The starting design is a 76-residue minibinder that lies with its first strand along its target, large ribosomal subunit protein uL10 from Lentisphaerota (possibly a single domain of it).

Target sequence: MRNEKHFLVKQISDMIGNADYVYFISFAGLTVKDFSELRNQLAAQNAVCHVLKNTLIKKAGEALKIEGLETIDFTQGTALVAGKGDCSAAAKVLAEFGKKNDKVAAKGGYMDGAVLSPAEVGSLAELPSKPVLQAMLLGVLQAPSRNLVTVLNAKAASILNVLNAYKEKVEKQ

Starting binder sequence: EDYEDYILLFEWFYKGKTYYLLRDEDGKLRVYYEDDDDDEPRFLFLVSEELRELLDDDNLEKFIELVEEEAEEDDQ

Predicted starting complex, target first:
């Protein structure tokens, strides 16, 4: 009999804690072949993807004391995507895969200590890559500086709200 | 390679092995596992009706332990 009953929960909590970003996605009804294709595409963006039991994911979130995790719908099949670096690149892979396979959709995410809604994960997929964002910010430095300073100092989770507000302001002009 | 068309229900990792619970086209549940340094999954068993009752949230750890014990014996 196994003496380390919480070993699986620790593995998941370490995976979440060591990642720069985490996405939770629906995955019910995907074949091994489909999942291998998704996993390969995510690996190209320095992200891993694992289909995990919902109760273990919830226990890992409790161990990490993640506030707001209960807002995520951990019913049916869930896969955890954990990665480092460009969170927008991984979100784009998920969005593009979901266009081809309607069984794949974001349930939410976690980064910078904050739980993300499915809509926020979708909005991350629309962001330019980090180098492109940096180039865009350099090109805008000649504009009124207030919006630029806010974007440059924002954490990854907060950038979504600022960029969406800025985008809406520009599009309305 | 028949397993590639099966539906992946969940996976877990223990002592250098990855375990898979799959559903085949007839709706039967199958357990596969692979060693982390070998990328070929091996069939372990079909999940009996009695074992299916352990797949609820309250008994999941018991199911997982039974699978891990069976895989250790299969490796011998």

In that strand, binder Leu8 and Glu11 form backbone hydrogen bonds with target Leu30 and Val51, respectively. The preceding loop pairs with the backbone of target Val32 and Lys33, and binder Leu22 reaches Val32 from the second strand. The binder's second helix rests against target Arg2, Leu8 and Lys53.

All structures and outcomes here come from computation rather than experiment. Each variant is built on and compared with the reference, the best design so far, which is initially the starting design.

## Variant 1: Asp36→Glu

What does Asp36→Glu, which lengthens an acidic side chain in a binder loop, do to the prediction?

Result: The variant is level with the reference by the score and is not kept. Neither residue holds a lasting contact with the target. Elsewhere, binder Leu55 gains a backbone hydrogen bond to target Lys53, without evident benefit.

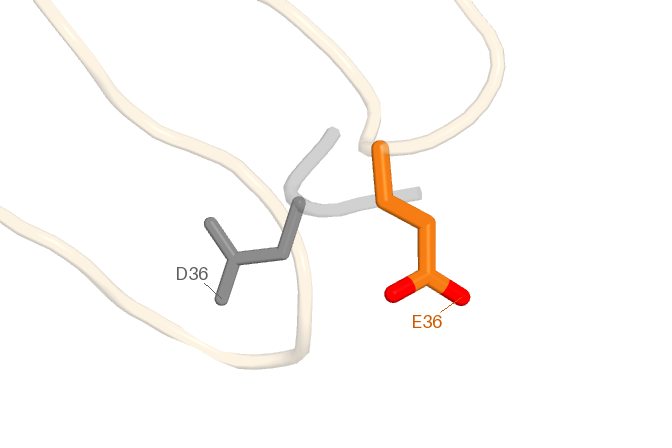
Asp36→Glu, with the old side chain gray and the new one orange; target residues, blue in close-ups, are too distant to appear here. Dashes in these pictures mark polar contacts in a single prediction; some don't hold up in repeat predictions, and the text doesn't count them.

## Variant 2: Tyr14→Ala

How does the binder fare when Tyr14→Ala removes a ring from its first strand?

Result: The two designs tie in silico, so tyrosine stays. Its ring lies against target Arg2 and Phe7, whereas alanine only grazes target Glu4. Binder Leu55 again gains a backbone bond to target Lys53. In this design, the ring's packing appears dispensable.

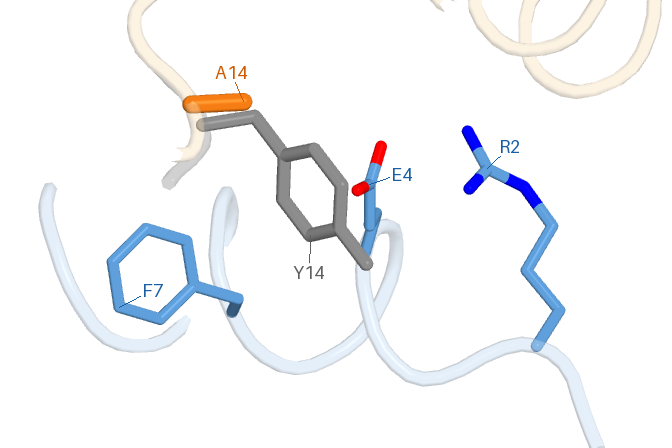
Tyr14→Ala beside target Arg2, Glu4 and Phe7.

## Variant 3: Asp57→Gly

Does it matter when Asp57→Gly strips a side chain from a binder loop?

Result: Predicted binding is about the same, and the reference stands. Aspartate rests against target Thr55, while glycine has no consistent partner, suggesting that this contact contributes little here. Binder Glu65 also comes near the like-charged target Glu4.

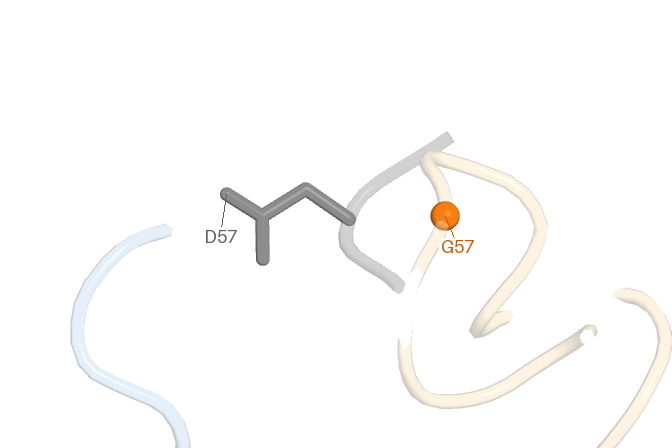
Asp57→Gly, with the old binder overlaid on the new pose and no target residue near enough to draw.

## Variant 4: Glu11→Tyr

What follows when Glu11→Tyr trades an acid for an aromatic ring in the binder's first strand?

Result: The variant comes out far behind in the prediction and is discarded. Glutamate forms a salt bridge with target Arg39, and both packs against and hydrogen-bonds to target His50 and Val51. With tyrosine, the binder cannot be placed reliably, so its contacts are unknown. A bulky, uncharged ring probably cannot reproduce that polar network.

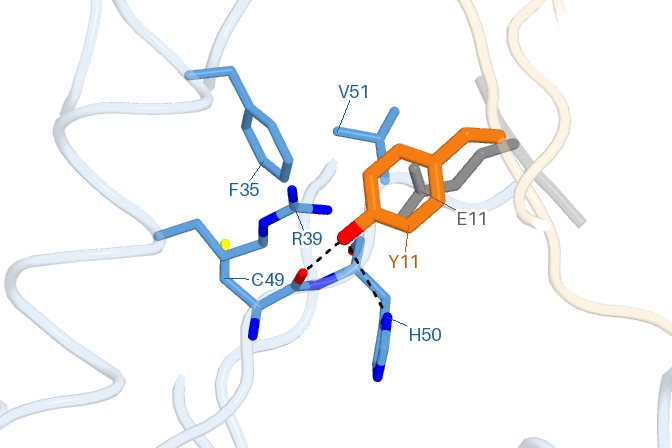
Glu11→Tyr among target Phe35, Arg39, Cys49, His50 and Val51.

## Variant 5: Leu60→Asp

Leu60→Asp puts a negative charge on the binder's second helix. How does it compare?

Result: The mutation is expected neither to help nor to hurt, and it is not adopted. Leucine leans on target Lys53. Aspartate preserves that contact, adding a salt bridge to the lysine and a hydrogen bond to target Thr55. These bonds may only repay the cost of losing nonpolar surface and drawing a charge out of water.

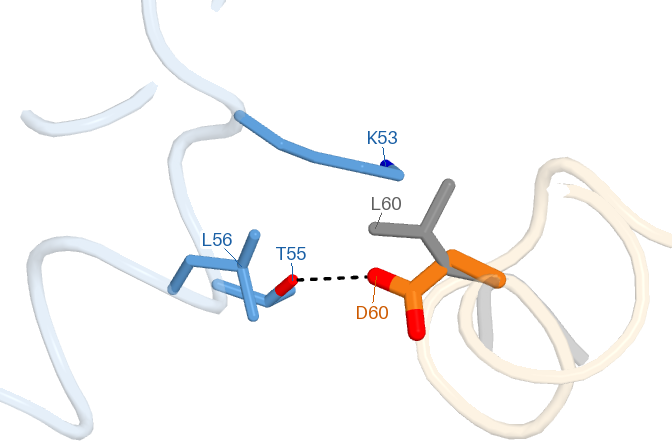
Leu60→Asp near target Lys53, Thr55 and Leu56.

## Variant 6: Glu69→Leu

What happens when Glu69→Leu makes a position farther along the binder's second helix nonpolar?

Result: The variant outperforms the reference in silico and replaces it. Neither side chain steadily touches the target, but contacts appear elsewhere: binder Glu11 meets target Phe35, binder Asp57 forms a salt bridge with target Lys53, and binder Leu60 reaches target Leu56. The benefit may be indirect, through a shift in how the binder settles.

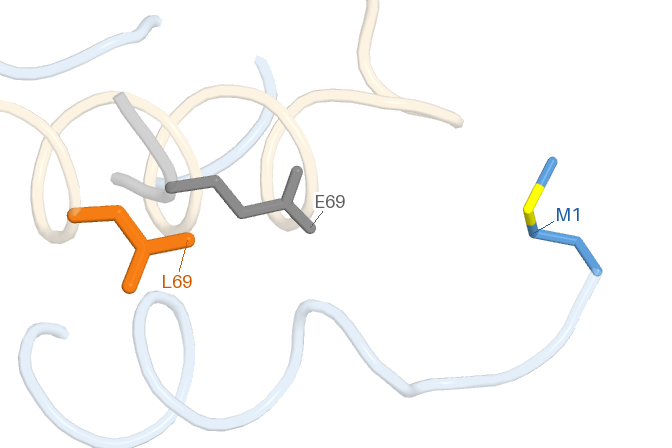
Glu69→Leu with target Met1.

## Variant 7: Leu8→Phe

With Leu69 carried forward, how does Leu8→Phe in the binder's first strand fare?

Result: By the model, this variant is less likely to bind, so leucine stays. Both residues bond to the backbone of target Leu30 and sit against target Phe35 and Val51. The ring adds target Val32, but binder Phe10, Glu11 and Leu60 lose their packing with target Leu52, Phe35 and Leu56, respectively. Extra bulk here may disturb the fit farther along.

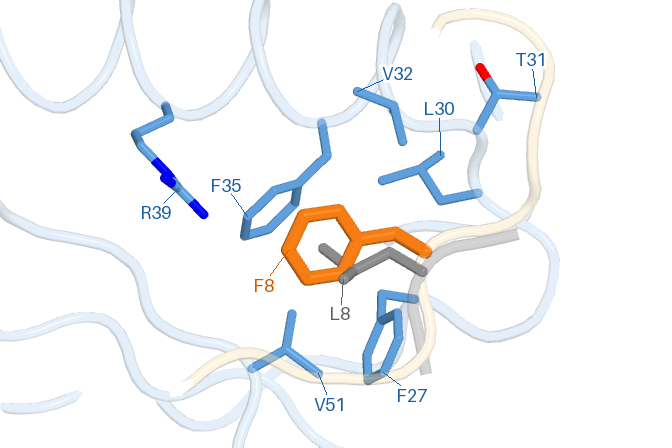
Leu8→Phe surrounded by target residues including Leu30, Val32, Phe35 and Val51.

## Variant 8: Leu60→Phe

What is the effect of Leu60→Phe, which places an aromatic ring on the binder's second helix?

Result: Superior by the score, this variant becomes the reference. Phenylalanine touches target Lys53 and Leu56, as leucine does. Binder Leu55 gains a backbone bond to target Lys53, and binder Glu65 meets target Glu4 despite their like charges. The broad ring may cover the lysine's hydrocarbon stem and the nearby leucine more fully, although the earlier tie with aspartate suggests that a nonpolar residue is not essential.

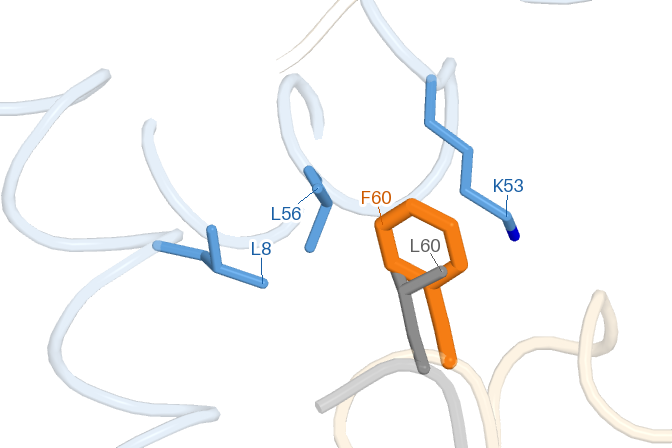
Leu60→Phe beside target Leu8, Lys53 and Leu56.

## Variant 9: Leu8→Phe

The reference now carries Phe60 and Leu69. What does Leu8→Phe do to its first strand's predicted binding?

Result: The mutation is again expected to hurt and is left out. The ring keeps leucine's contacts and adds target Val32, while binder Phe13 gains target His50. However, binder Ile7, Glu11 and Glu65 lose packing against target Leu30, Phe35 and Glu4, respectively. The same outcome in two backgrounds suggests that the ring fits this hydrophobic patch poorly.

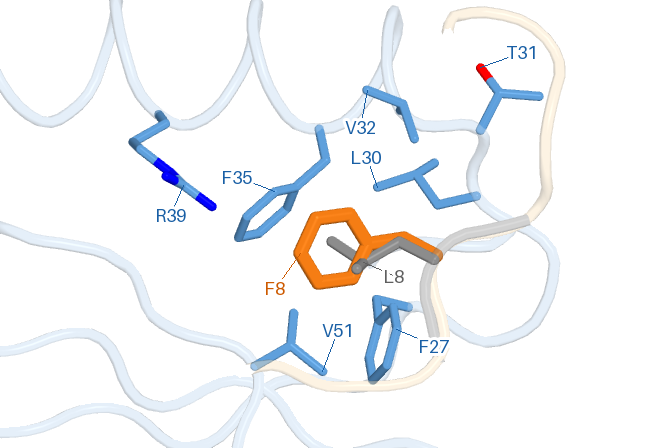
Leu8→Phe with nearby target residues including Phe27, Val32, Phe35 and Val51.

## Variant 10: Tyr14→Ala

How does the first-strand mutation Tyr14→Ala fare in a binder with Phe60 and Leu69?

Result: This time it underperforms in silico, and tyrosine is retained. Alanine gives up the ring's contact with target Phe7. Binder Trp12 and Phe13 gain packing, but binder Ile7, Phe10 and Glu11 part from target Leu30, Lys53 and Phe35, respectively. The ring's value seems to depend on how the rest of the binder sits, so a neutral mutation need not stay neutral as a design changes.

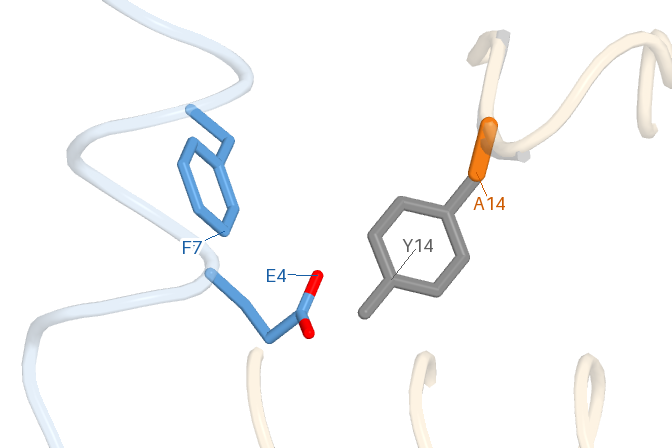
Tyr14→Ala next to target Glu4 and Phe7.

## Variant 11: Asp36→Glu

Does the binder loop mutation Asp36→Glu alter the prediction for the present reference?

Result: The variant is about as likely to bind, by the model, and is set aside. Neither acid engages the target steadily. Binder Glu11 loses its packing with target Phe35, so that loss alone probably does not explain the setbacks in other variants.

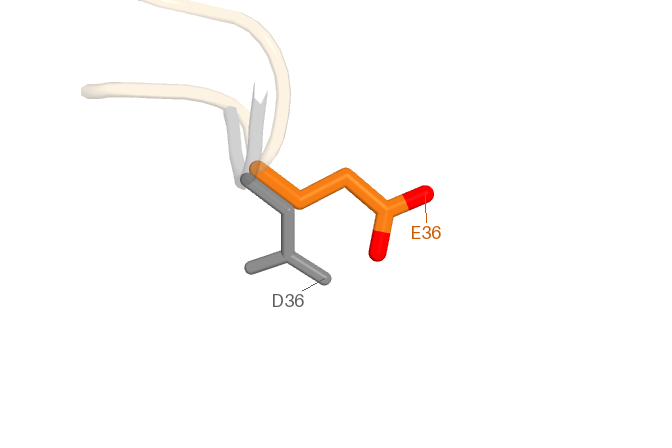
Asp36→Glu, with no target residue within drawing distance.

## Variant 12: Phe13→Met

What comes of Phe13→Met, which swaps a ring for a flexible chain in the binder's first strand?

Result: The prediction shows no clear difference, and the reference is unchanged. Both residues hydrogen-bond to target Gln11 through their backbone, which may explain the tolerance. Methionine adds packing against target His50, while binder Glu65 stops packing against target Glu4.

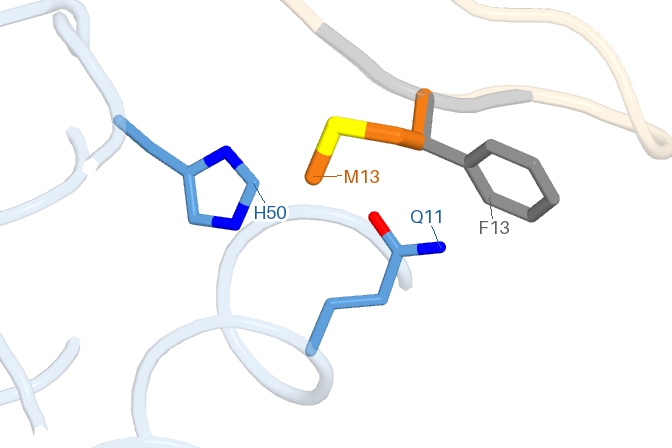
Phe13→Met alongside target Gln11 and His50.

## Variant 13: Leu22→Val

Leu22→Val shortens a side chain in the binder's second strand. Where does this variant rank?

Result: It is inferior by the score and is dropped. Leucine sits against target Val32, which valine scarcely reaches, so the shorter chain probably leaves that nonpolar surface less covered. Packing between binder Glu65 and target Glu4 also disappears, but it does so in the neutral Phe13→Met variant too.

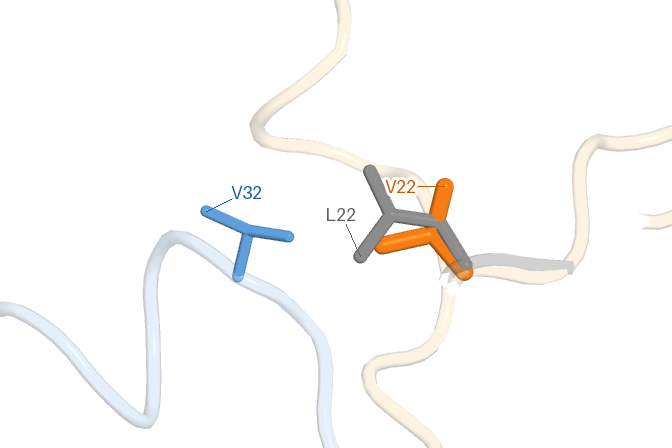
Leu22→Val with target Val32.

## Variant 14: Leu8→Val

How does a smaller side chain in the binder's first strand, from Leu8→Val, compare?

Result: Valine comes out behind in the prediction, leaving leucine in place. The backbone bond to target Leu30 and the contact with target Val51 survive, but valine touches target Val32 instead of Phe35. Binder Ile7 also loses target Leu30. Taken with the phenylalanine variants, this suggests that leucine is long enough to reach Phe35 without crowding the site.

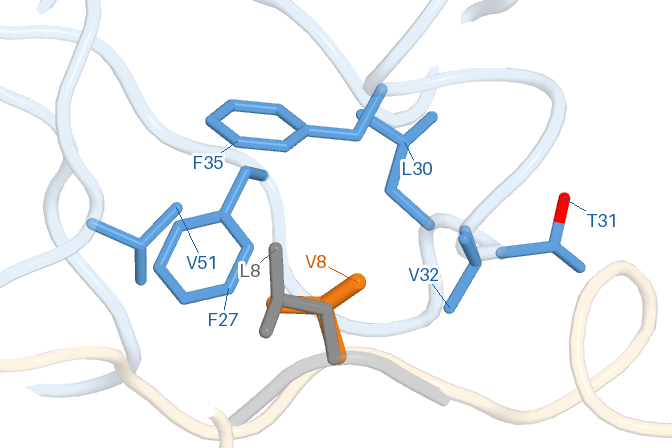
Leu8→Val amid target residues including Leu30, Val32, Phe35 and Val51.

## Variant 15: Leu55→Val

What does Leu55→Val do in the binder's first helix?

Result: It makes binding less likely, by the model, and is not carried forward. Both residues bond through their backbone to target Lys53, so the direct contact does not explain the outcome. Valine generally suits helices less well and may shift the adjoining loop, where binder Asp57 loses its hydrogen bond to target Thr55.

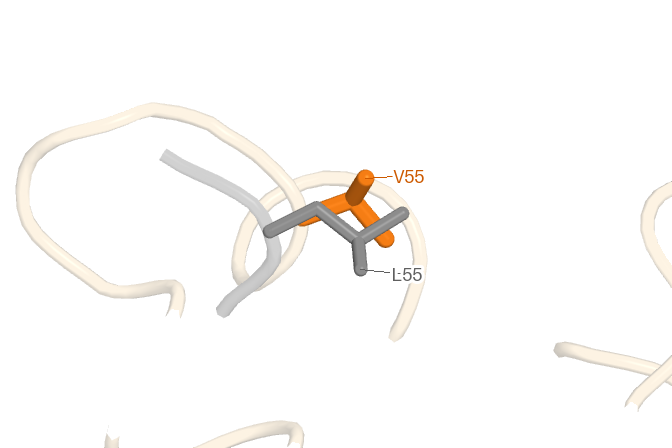
Leu55→Val, with no target residue close enough to show.

## Variant 16: Asp5→Leu

How does Asp5→Leu, replacing an acid with a nonpolar residue in the binder's opening loop, turn out?

Result: The variant underperforms by a wide margin in silico, so aspartate remains. Either residue only brushes target Thr31, and the scattered packing changes elsewhere do not account for so large an effect. Aspartate might help shape the loop, whose neighbouring residues pair with the target's backbone.

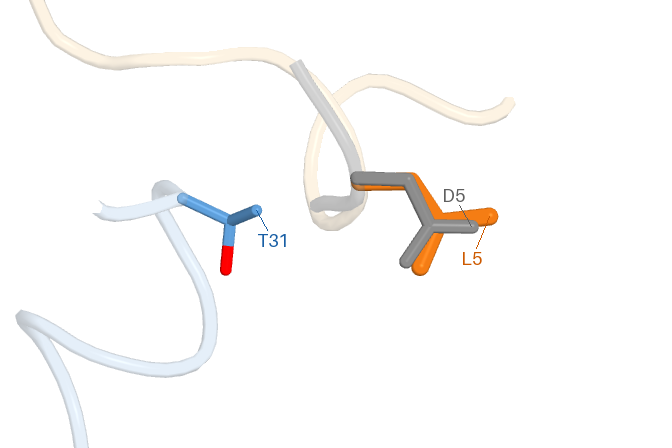
Asp5→Leu near target Thr31.

## Variant 17: Tyr6→Phe

Does anything change when Tyr6→Phe removes a hydroxyl group from the same binder loop?

Result: The designs are roughly even by the score, and tyrosine is kept. Both residues make a backbone-to-backbone hydrogen bond with target Val32, which needs no hydroxyl. Binder Glu61 loses its packing against target Lys5 at no apparent cost.

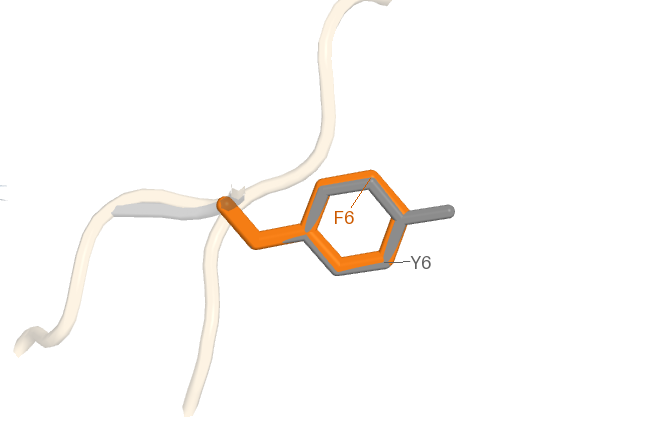
Tyr6→Phe, with no target residue near enough to be included.

## The resulting design and what the target favors

The best design overall carries Leu60→Phe and Glu69→Leu. It comes out ahead of the starting design in the prediction, and its interface is modelled with confidence.

Final binder sequence: EDYEDYILLFEWFYKGKTYYLLRDEDGKLRVYYEDDDDDEPRFLFLVSEELRELLDDDNFEKFIELVELEAEEDDQ

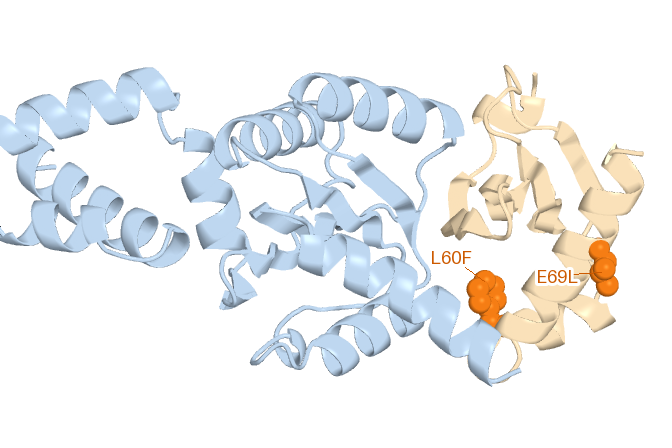
The whole final complex, with the target pale blue, the binder pale orange and the side chains introduced by Leu60→Phe and Glu69→Leu as orange spheres.

The predictions favor a binder whose opening loop and first strand pair with the backbone of target Leu30, Val32, Lys33 and Val51. Hydrophobic side chains of matching size support this pairing: leucine at binder position 8 against target Phe35 and Val51, leucine at 22 against target Val32 and, in the improved design, tyrosine at 14 against target Phe7. Glutamate is preferred to tyrosine at binder position 11, beside target His50, although its initial salt bridge is absent from the final model.

On the binder's second helix, the predictions favor phenylalanine at 60, over target Lys53 and Leu56, and leucine at 69, which seems to act indirectly. They tolerate the conservative changes tried at binder positions 6, 13 and 36. They disfavor phenylalanine or valine at 8, valine at 22 or 55, and above all tyrosine at 11 or leucine in place of Asp5, even though that aspartate hardly meets the target.